Researcher: The target is a hemerythrin domain-containing protein from a Planctomycetaceae bacterium.

Target sequence: MNSTQNYVLSLEQEHEQLEQEILEWRRWWNELSQLGEPHFGEMGRRLSHFRDRLSQHFQHEEFRGPLAGRNDPETAGVWREHAQLVGQLDQLVNRLHRCGPDVGCWGQARRDFEEFLDRLHLHEANEARLIDEE

Starting nanobody, numbered sequentially like the target: QVQLVESGGGLVQAGGSLRLSCAASGFTNRIYYSAWYRQAPGKEREWVAAIGWFEGETKYADSVKGRFTISRDNAKNTVYLQMNSLKPEDTAVYYCYVISGDDYWGQGTQVTVSA

Structure prediction before any mutation:
Amino acid sequence: MNSTQNYVLSLEQEHEQLEQEILEWRRWWNELSQLGEPHFGEMGRRLSHFRDRLSQHFQHEEFRGPLAGRNDPETAGVWREHAQLVGQLDQLVNRLHRCGPDVGCWGQARRDFEEFLDRLHLHEANEARLIDEE
Amino acid sequence: QVQLVESGGGLVQAGGSLRLSCAASGFTNRIYYSAWYRQAPGKEREWVAAIGWFEGETKYADSVKGRFTISRDNAKNTVYLQMNSLKPEDTAVYYCYVISGDDYWGQGTQVTVSA
């Protein structure tokens, strides 16, 4: 078993854990919506945790994964997408910390997070395609 | 205003050493990824080394592995490239590259290694 195969298996485990965090975050959000209460600070903390985990996962892909060390334009594009996704999530987390009791702010943050997830899944599909073409 | 300023280049004999610095200023987003690239006359720009933000992981091109070391000083917001056992084929303009929301390039610093 070589190092690349070990990193691929580890990355798949990280991806699965990130998906579970997304489901947990959505469940928590839905629970708060039913209560009509301003426990939105916990949602900000959970999203911040997800951001940190995603950032770590992207770093593992960049330095340990099957595309690590490549210098072609498509791979450079993938790394740029990682930074843009992390940056987008940073801005969202920062906004959540400033929403206070503003329900509209929280509602917009939920919609922005779902849009972010759509972009993330498209990125993951493109990355998987590049890995398979190697 | 975002700025990346490289320094430390120069002329050195084969077998010698140089330390390049890249001072970053004006960034409002987290510096996510830092790297050094180089470009010799008439050749494509090539990646040399990279360092990540979260765990400080490093990776090197095969041609420099064991001779070059990338490092970072977070207090000074500066990335370094220590180049040892330099060879004439290391002669190039060295560029600092940073990703922080968007990507940014430095102006380059010349390294010349004489036989």

Modeller: Every structure and binding outcome here is computed, not measured.

Researcher: What do Y33M in CDR1 and G52D in CDR2 together do to binding?

Modeller: Predicted binding weakens. The binder's Y33 rests on the target's F63, while G52 only grazes target Q59 and F63. The mutant has no reliable pose, so the cause could be losing the ring, adding an acid, or both. The starting design remains the template for the next step.

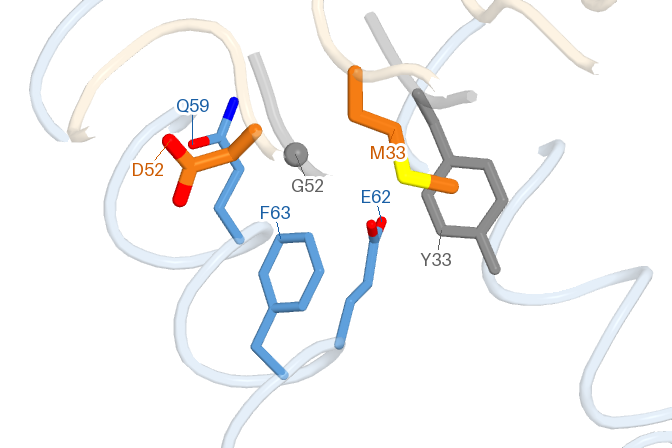
Y33M and G52D beside target Q59, E62 and F63, with old side chains gray, new ones orange and target residues blue. Here and below, any dashes link polar atoms that lie close in one sampled model; the description keeps to bonds found in a majority of the models.

Researcher: Is the effect of G52Y on affinity positive, negative or null?

Modeller: Negative, in the prediction, and again the pose is uncertain. Glycine has no side chain, and there may be little room for one so close to the target's Q59 and F63.

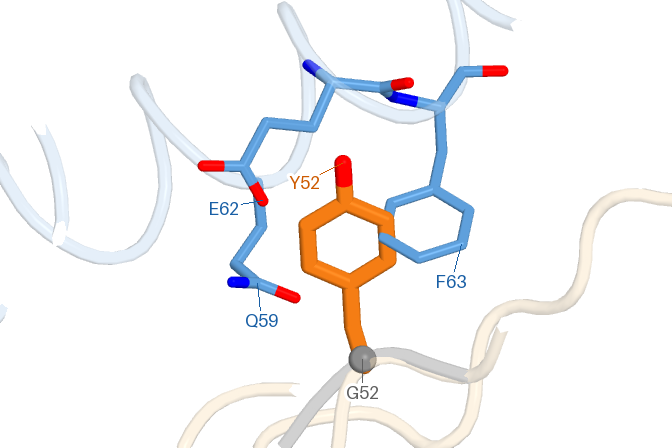
G52Y laid onto the template's pose, near target Q59, E62 and F63.

Researcher: Does E55L, also in CDR2, improve recognition?

Modeller: No, predicted recognition is about the same, so the template stays. The glutamate hydrogen-bonds to target Q56 and H60 and forms a salt bridge with R64. Leucine instead lies against Q59 and H60, and the binder's A50, W53 and K59 lose contacts. Those polar bonds seem replaceable, perhaps because they barely repay the cost of shedding water.

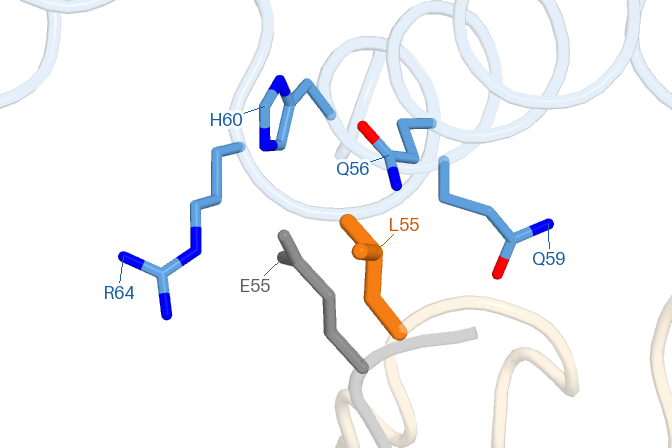
E55L with target Q56, Q59, H60 and R64.

Researcher: What follows from I99N with G101S, in CDR3?

Modeller: Binding is predicted to weaken, with no dependable pose. The binder's I99 sits against the target's W79 and A83, and G101 brushes A83 and Q84. Polar asparagine may suit that nonpolar patch poorly, but the serine could also be responsible.

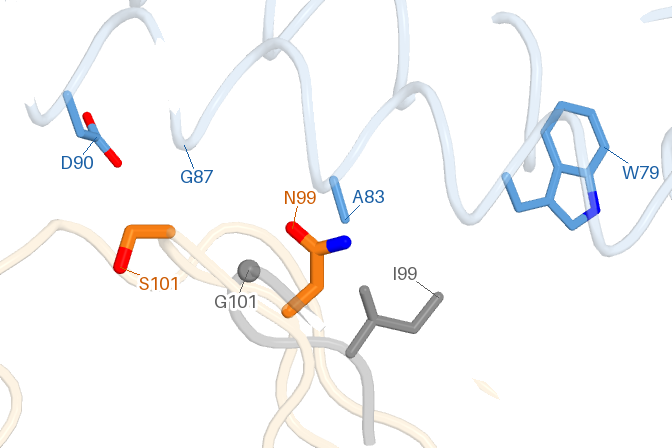
I99N and G101S with target W79, A83, G87 and D90.

Researcher: Which way does E55F move affinity?

Modeller: Down, according to the model, which cannot place the binder with confidence. Leucine also gives up the bonds to target Q56, H60 and R64 and is tolerated, so the ring's bulk or shape is the likelier problem.

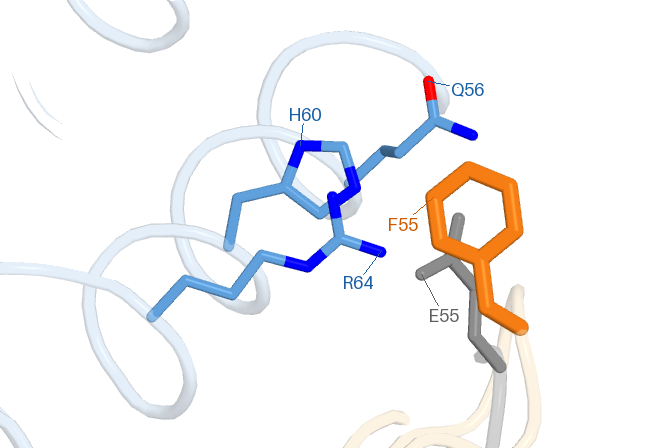
E55F with target Q56, H60 and R64.

Researcher: Do Y32L and Y33F together improve recognition?

Modeller: No, predicted recognition worsens. The binder's Y32 hydrogen-bonds to target Q59 and E62 and packs against H82, A83 and V86, while Y33 meets F63. Both mutations remove a hydroxyl, and leucine loses the ring too. No clear pose emerges, and neither mutation can be singled out.

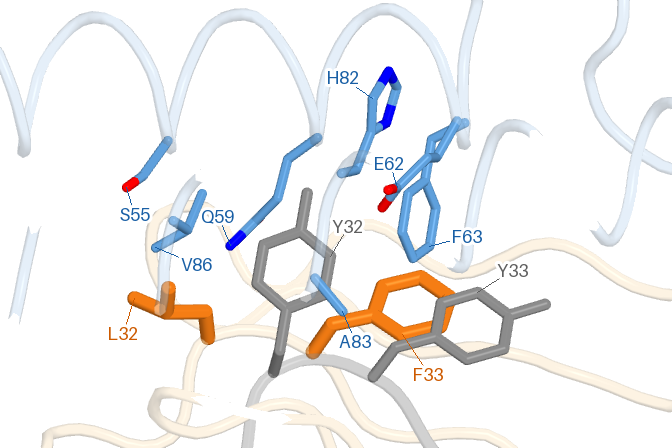
Y32L and Y33F with target S55, Q59, E62, F63, H82, A83 and V86.

Researcher: What consequence does R30I, in CDR1, have?

Modeller: Predicted binding strengthens, and this becomes the template. The arginine forms a salt bridge with the target's D90 but sits near its positively charged R51. Isoleucine packs against both and makes a backbone hydrogen bond to D90. Easing repulsion may help in this setting, though other contacts shift too. The binder's Y32 gains target S55 but loses H82 and one hydrogen bond to Q59, and its F54 gains target D52 and a backbone bond to Q59.

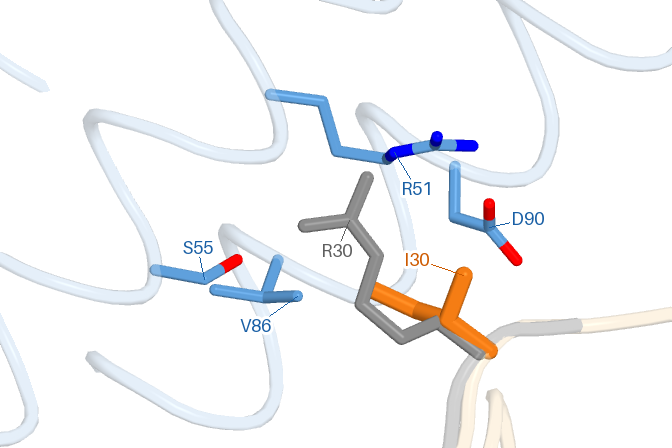
R30I with target R51, S55, V86 and D90, the old binder laid onto the new pose.

Researcher: How does E57P, in CDR2, affect affinity?

Modeller: The computed effect is negative. The glutamate lies against target F63 and R64, pairing with the latter's charge. Proline keeps only F63, and the binder's E55 stops packing against H60. Proline's short reach and constrained backbone may fit this loop badly.

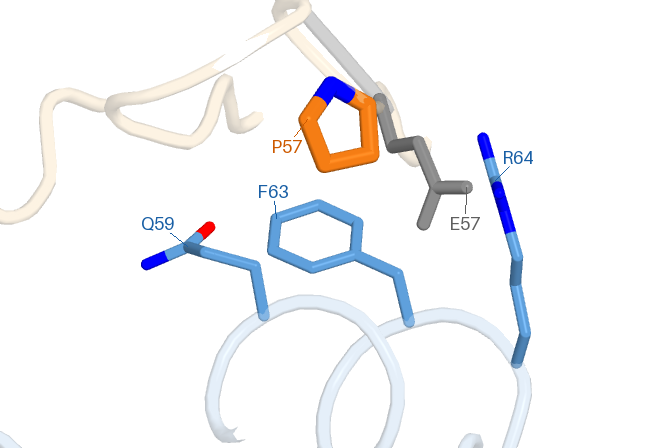
E57P with target Q59, F63 and R64.

Researcher: Is recognition better with Y32S and I99L?

Modeller: No, it is predicted to be far worse, and the pose is unresolved. In this template, Y32 spans the target's S55, Q59, E62, A83 and V86, while I99 touches A83. Serine is too small to cover that surface, which makes it the natural suspect, although leucine's part is untested.

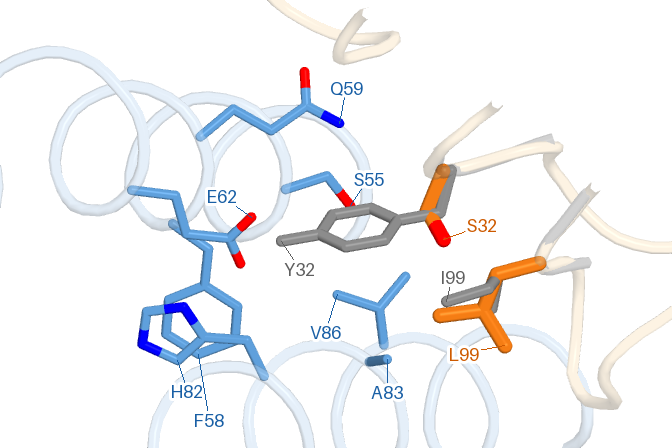
Y32S and I99L laid onto the template's pose, with target S55, F58, Q59, E62, H82, A83 and V86.

Researcher: What happens to binding with N29L, in CDR1?

Modeller: It weakens in the prediction. Asparagine hydrogen-bonds to the target's D90 and N94. Leucine merely rests on D90 and Q91, and a new contact between binder I30 and target V86 does not compensate. This polar spot seems to prefer a hydrogen-bonding partner.

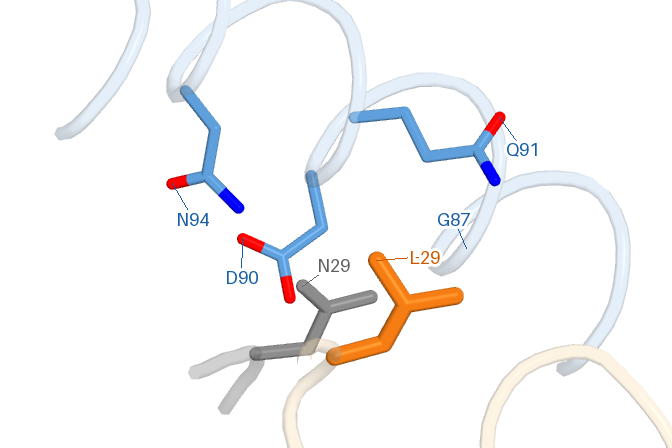
N29L with target G87, D90, Q91 and N94.

Researcher: Is the effect of Y32F positive, negative or null?

Modeller: Strongly negative for predicted affinity, with no trustworthy pose. Only the hydroxyl is removed, so a ring alone is not enough. The likely loss is the tyrosine's hydrogen bond to the target's E62.

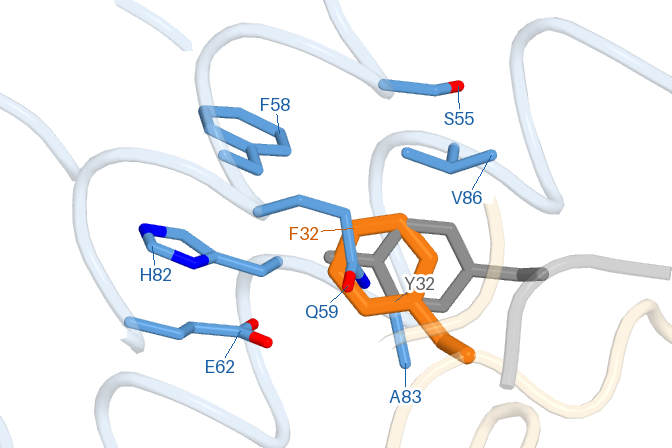
Y32F with target S55, F58, Q59, E62, H82, A83 and V86.

Researcher: Does I30L with G52S improve recognition?

Modeller: No, modelled recognition worsens. Leucine keeps isoleucine's contacts with target D90 but loses R51. Serine presses against target Q59 and F63, which glycine only skims. Crowding would fit the other mutations at binder position 52, but this pair cannot establish it.

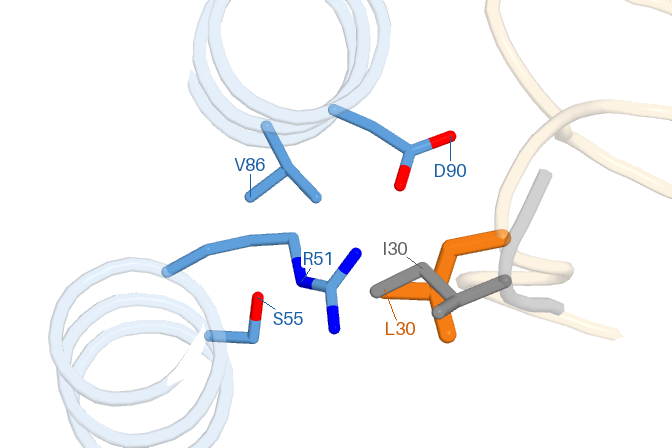
I30L with target R51, S55, V86 and D90.

Researcher: What does Y32W do to binding?

Modeller: Binding is expected to strengthen, and the mutation joins the template. Tryptophan keeps a hydrogen bond to the target's E62 and the packing against S55, A83 and V86, and adds F58 and H82, though it loses Q59. Its larger ring carries an NH donor, so it plausibly fills more space while supplying what phenylalanine lacks. The binder's Y33 also reaches target W79, while I30 loses R51 and its backbone bond to D90.

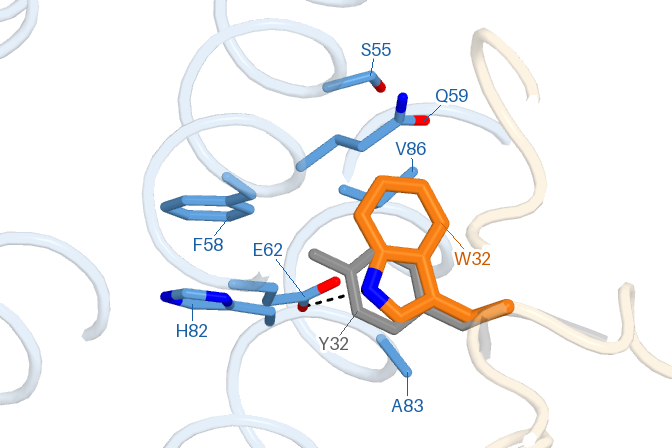
Y32W with target S55, F58, Q59, E62, H82, A83 and V86, the old binder laid onto the new pose.

Researcher: Which way do Y33R and E57L together move affinity?

Modeller: Up, in the prediction, and both enter the template. Arginine keeps tyrosine's packing against target F63 and W79 and adds a salt bridge to E62, a sensible use of a long chain with a charged tip. Leucine gives up the contacts with R64 but covers Q59, H60 and F63. The binder's W32 gains a backbone bond to Q59, while its E55 lets go of Q56. Either mutation could drive the gain.

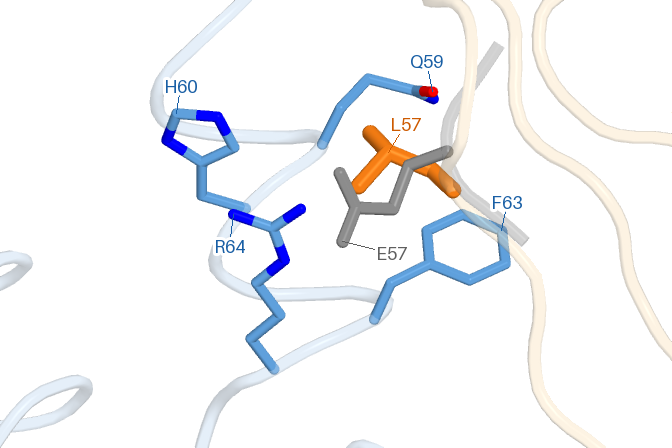
E57L with target Q59, H60, F63 and R64.

Researcher: Do G101P and D103F, in CDR3, improve recognition?

Modeller: No, predicted recognition is essentially unchanged, and neither is kept. Proline swaps glycine's backbone hydrogen bond to target Q84 for packing against A83 and Q84. Phenylalanine swaps aspartate's salt bridge with target R80 for packing against A76 and R80, and the binder's I99 loses R80. The new packing may roughly offset the lost bonds.

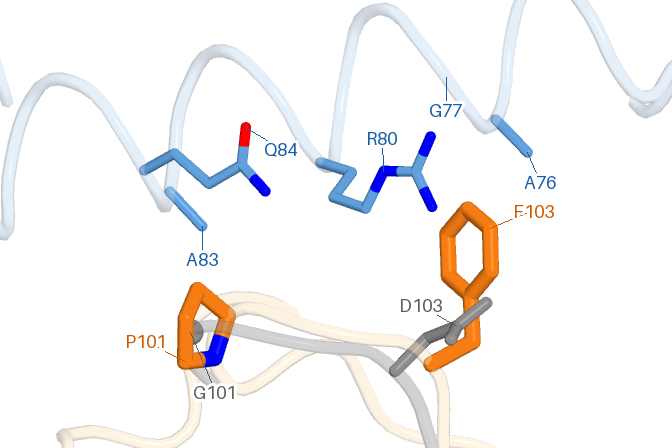
G101P and D103F with target A76, G77, R80, A83 and Q84.

Researcher: What consequence do I30R and L57M have?

Modeller: Predicted binding strengthens, and both are kept. By now I30 has no stable contact with the target. Arginine restores the salt bridge to D90 and touches V86, though it again sits near R51. Flexible methionine keeps leucine's contacts with Q59, H60 and F63 and also reaches R64. The credit cannot be divided, but the best residue at binder position 30 may depend on its neighbours.

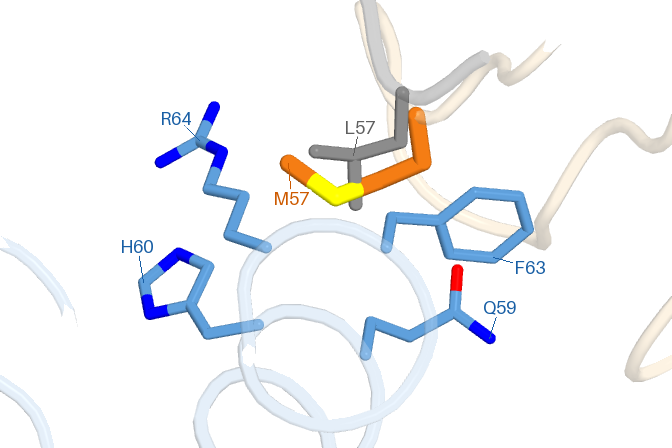
L57M with target Q59, H60, F63 and R64.

Researcher: Which design is best overall?

Modeller: This last template, which has a confident modelled interface and is predicted to bind far better than the start. Its net mutations are Y32W, Y33R and E57M.

Final sequence: QVQLVESGGGLVQAGGSLRLSCAASGFTNRIWRSAWYRQAPGKEREWVAAIGWFEGMTKYADSVKGRFTISRDNAKNTVYLQMNSLKPEDTAVYYCYVISGDDYWGQGTQVTVSA

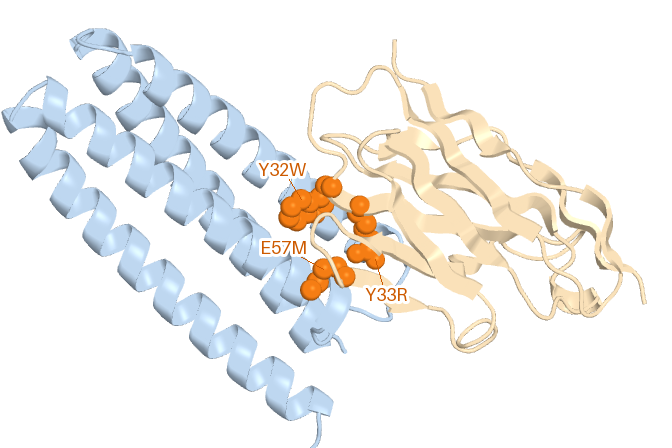
The whole final complex, with the target pale blue, the binder pale orange and the side chains that differ from the start as orange spheres.

Researcher: What does this target want from a binder?

Modeller: The predictions favor covering the helical surface around its Q59, E62 and F63, extending to W79, A83 and V86. The clearest preference is at binder position 32, for a large aromatic that can donate a hydrogen bond to E62, with tryptophan ahead of tyrosine. Arginine at 33 and methionine at 57 both pack against target F63, with the arginine also pairing with E62, though each arrived alongside another mutation.

Around these, the favored binder has W53 and F54 making backbone bonds to target Q59, and nonpolar I99 against target W79. It keeps a polar residue at 29, and its R30 and D103 pair with target D90 and R80, although neither salt bridge appears essential.

The predictions argue against leucine at 29, phenylalanine or smaller side chains at 32, phenylalanine at 55 and proline at 57. Position 52 is best left as glycine, since every design with a side chain there is predicted to bind more weakly.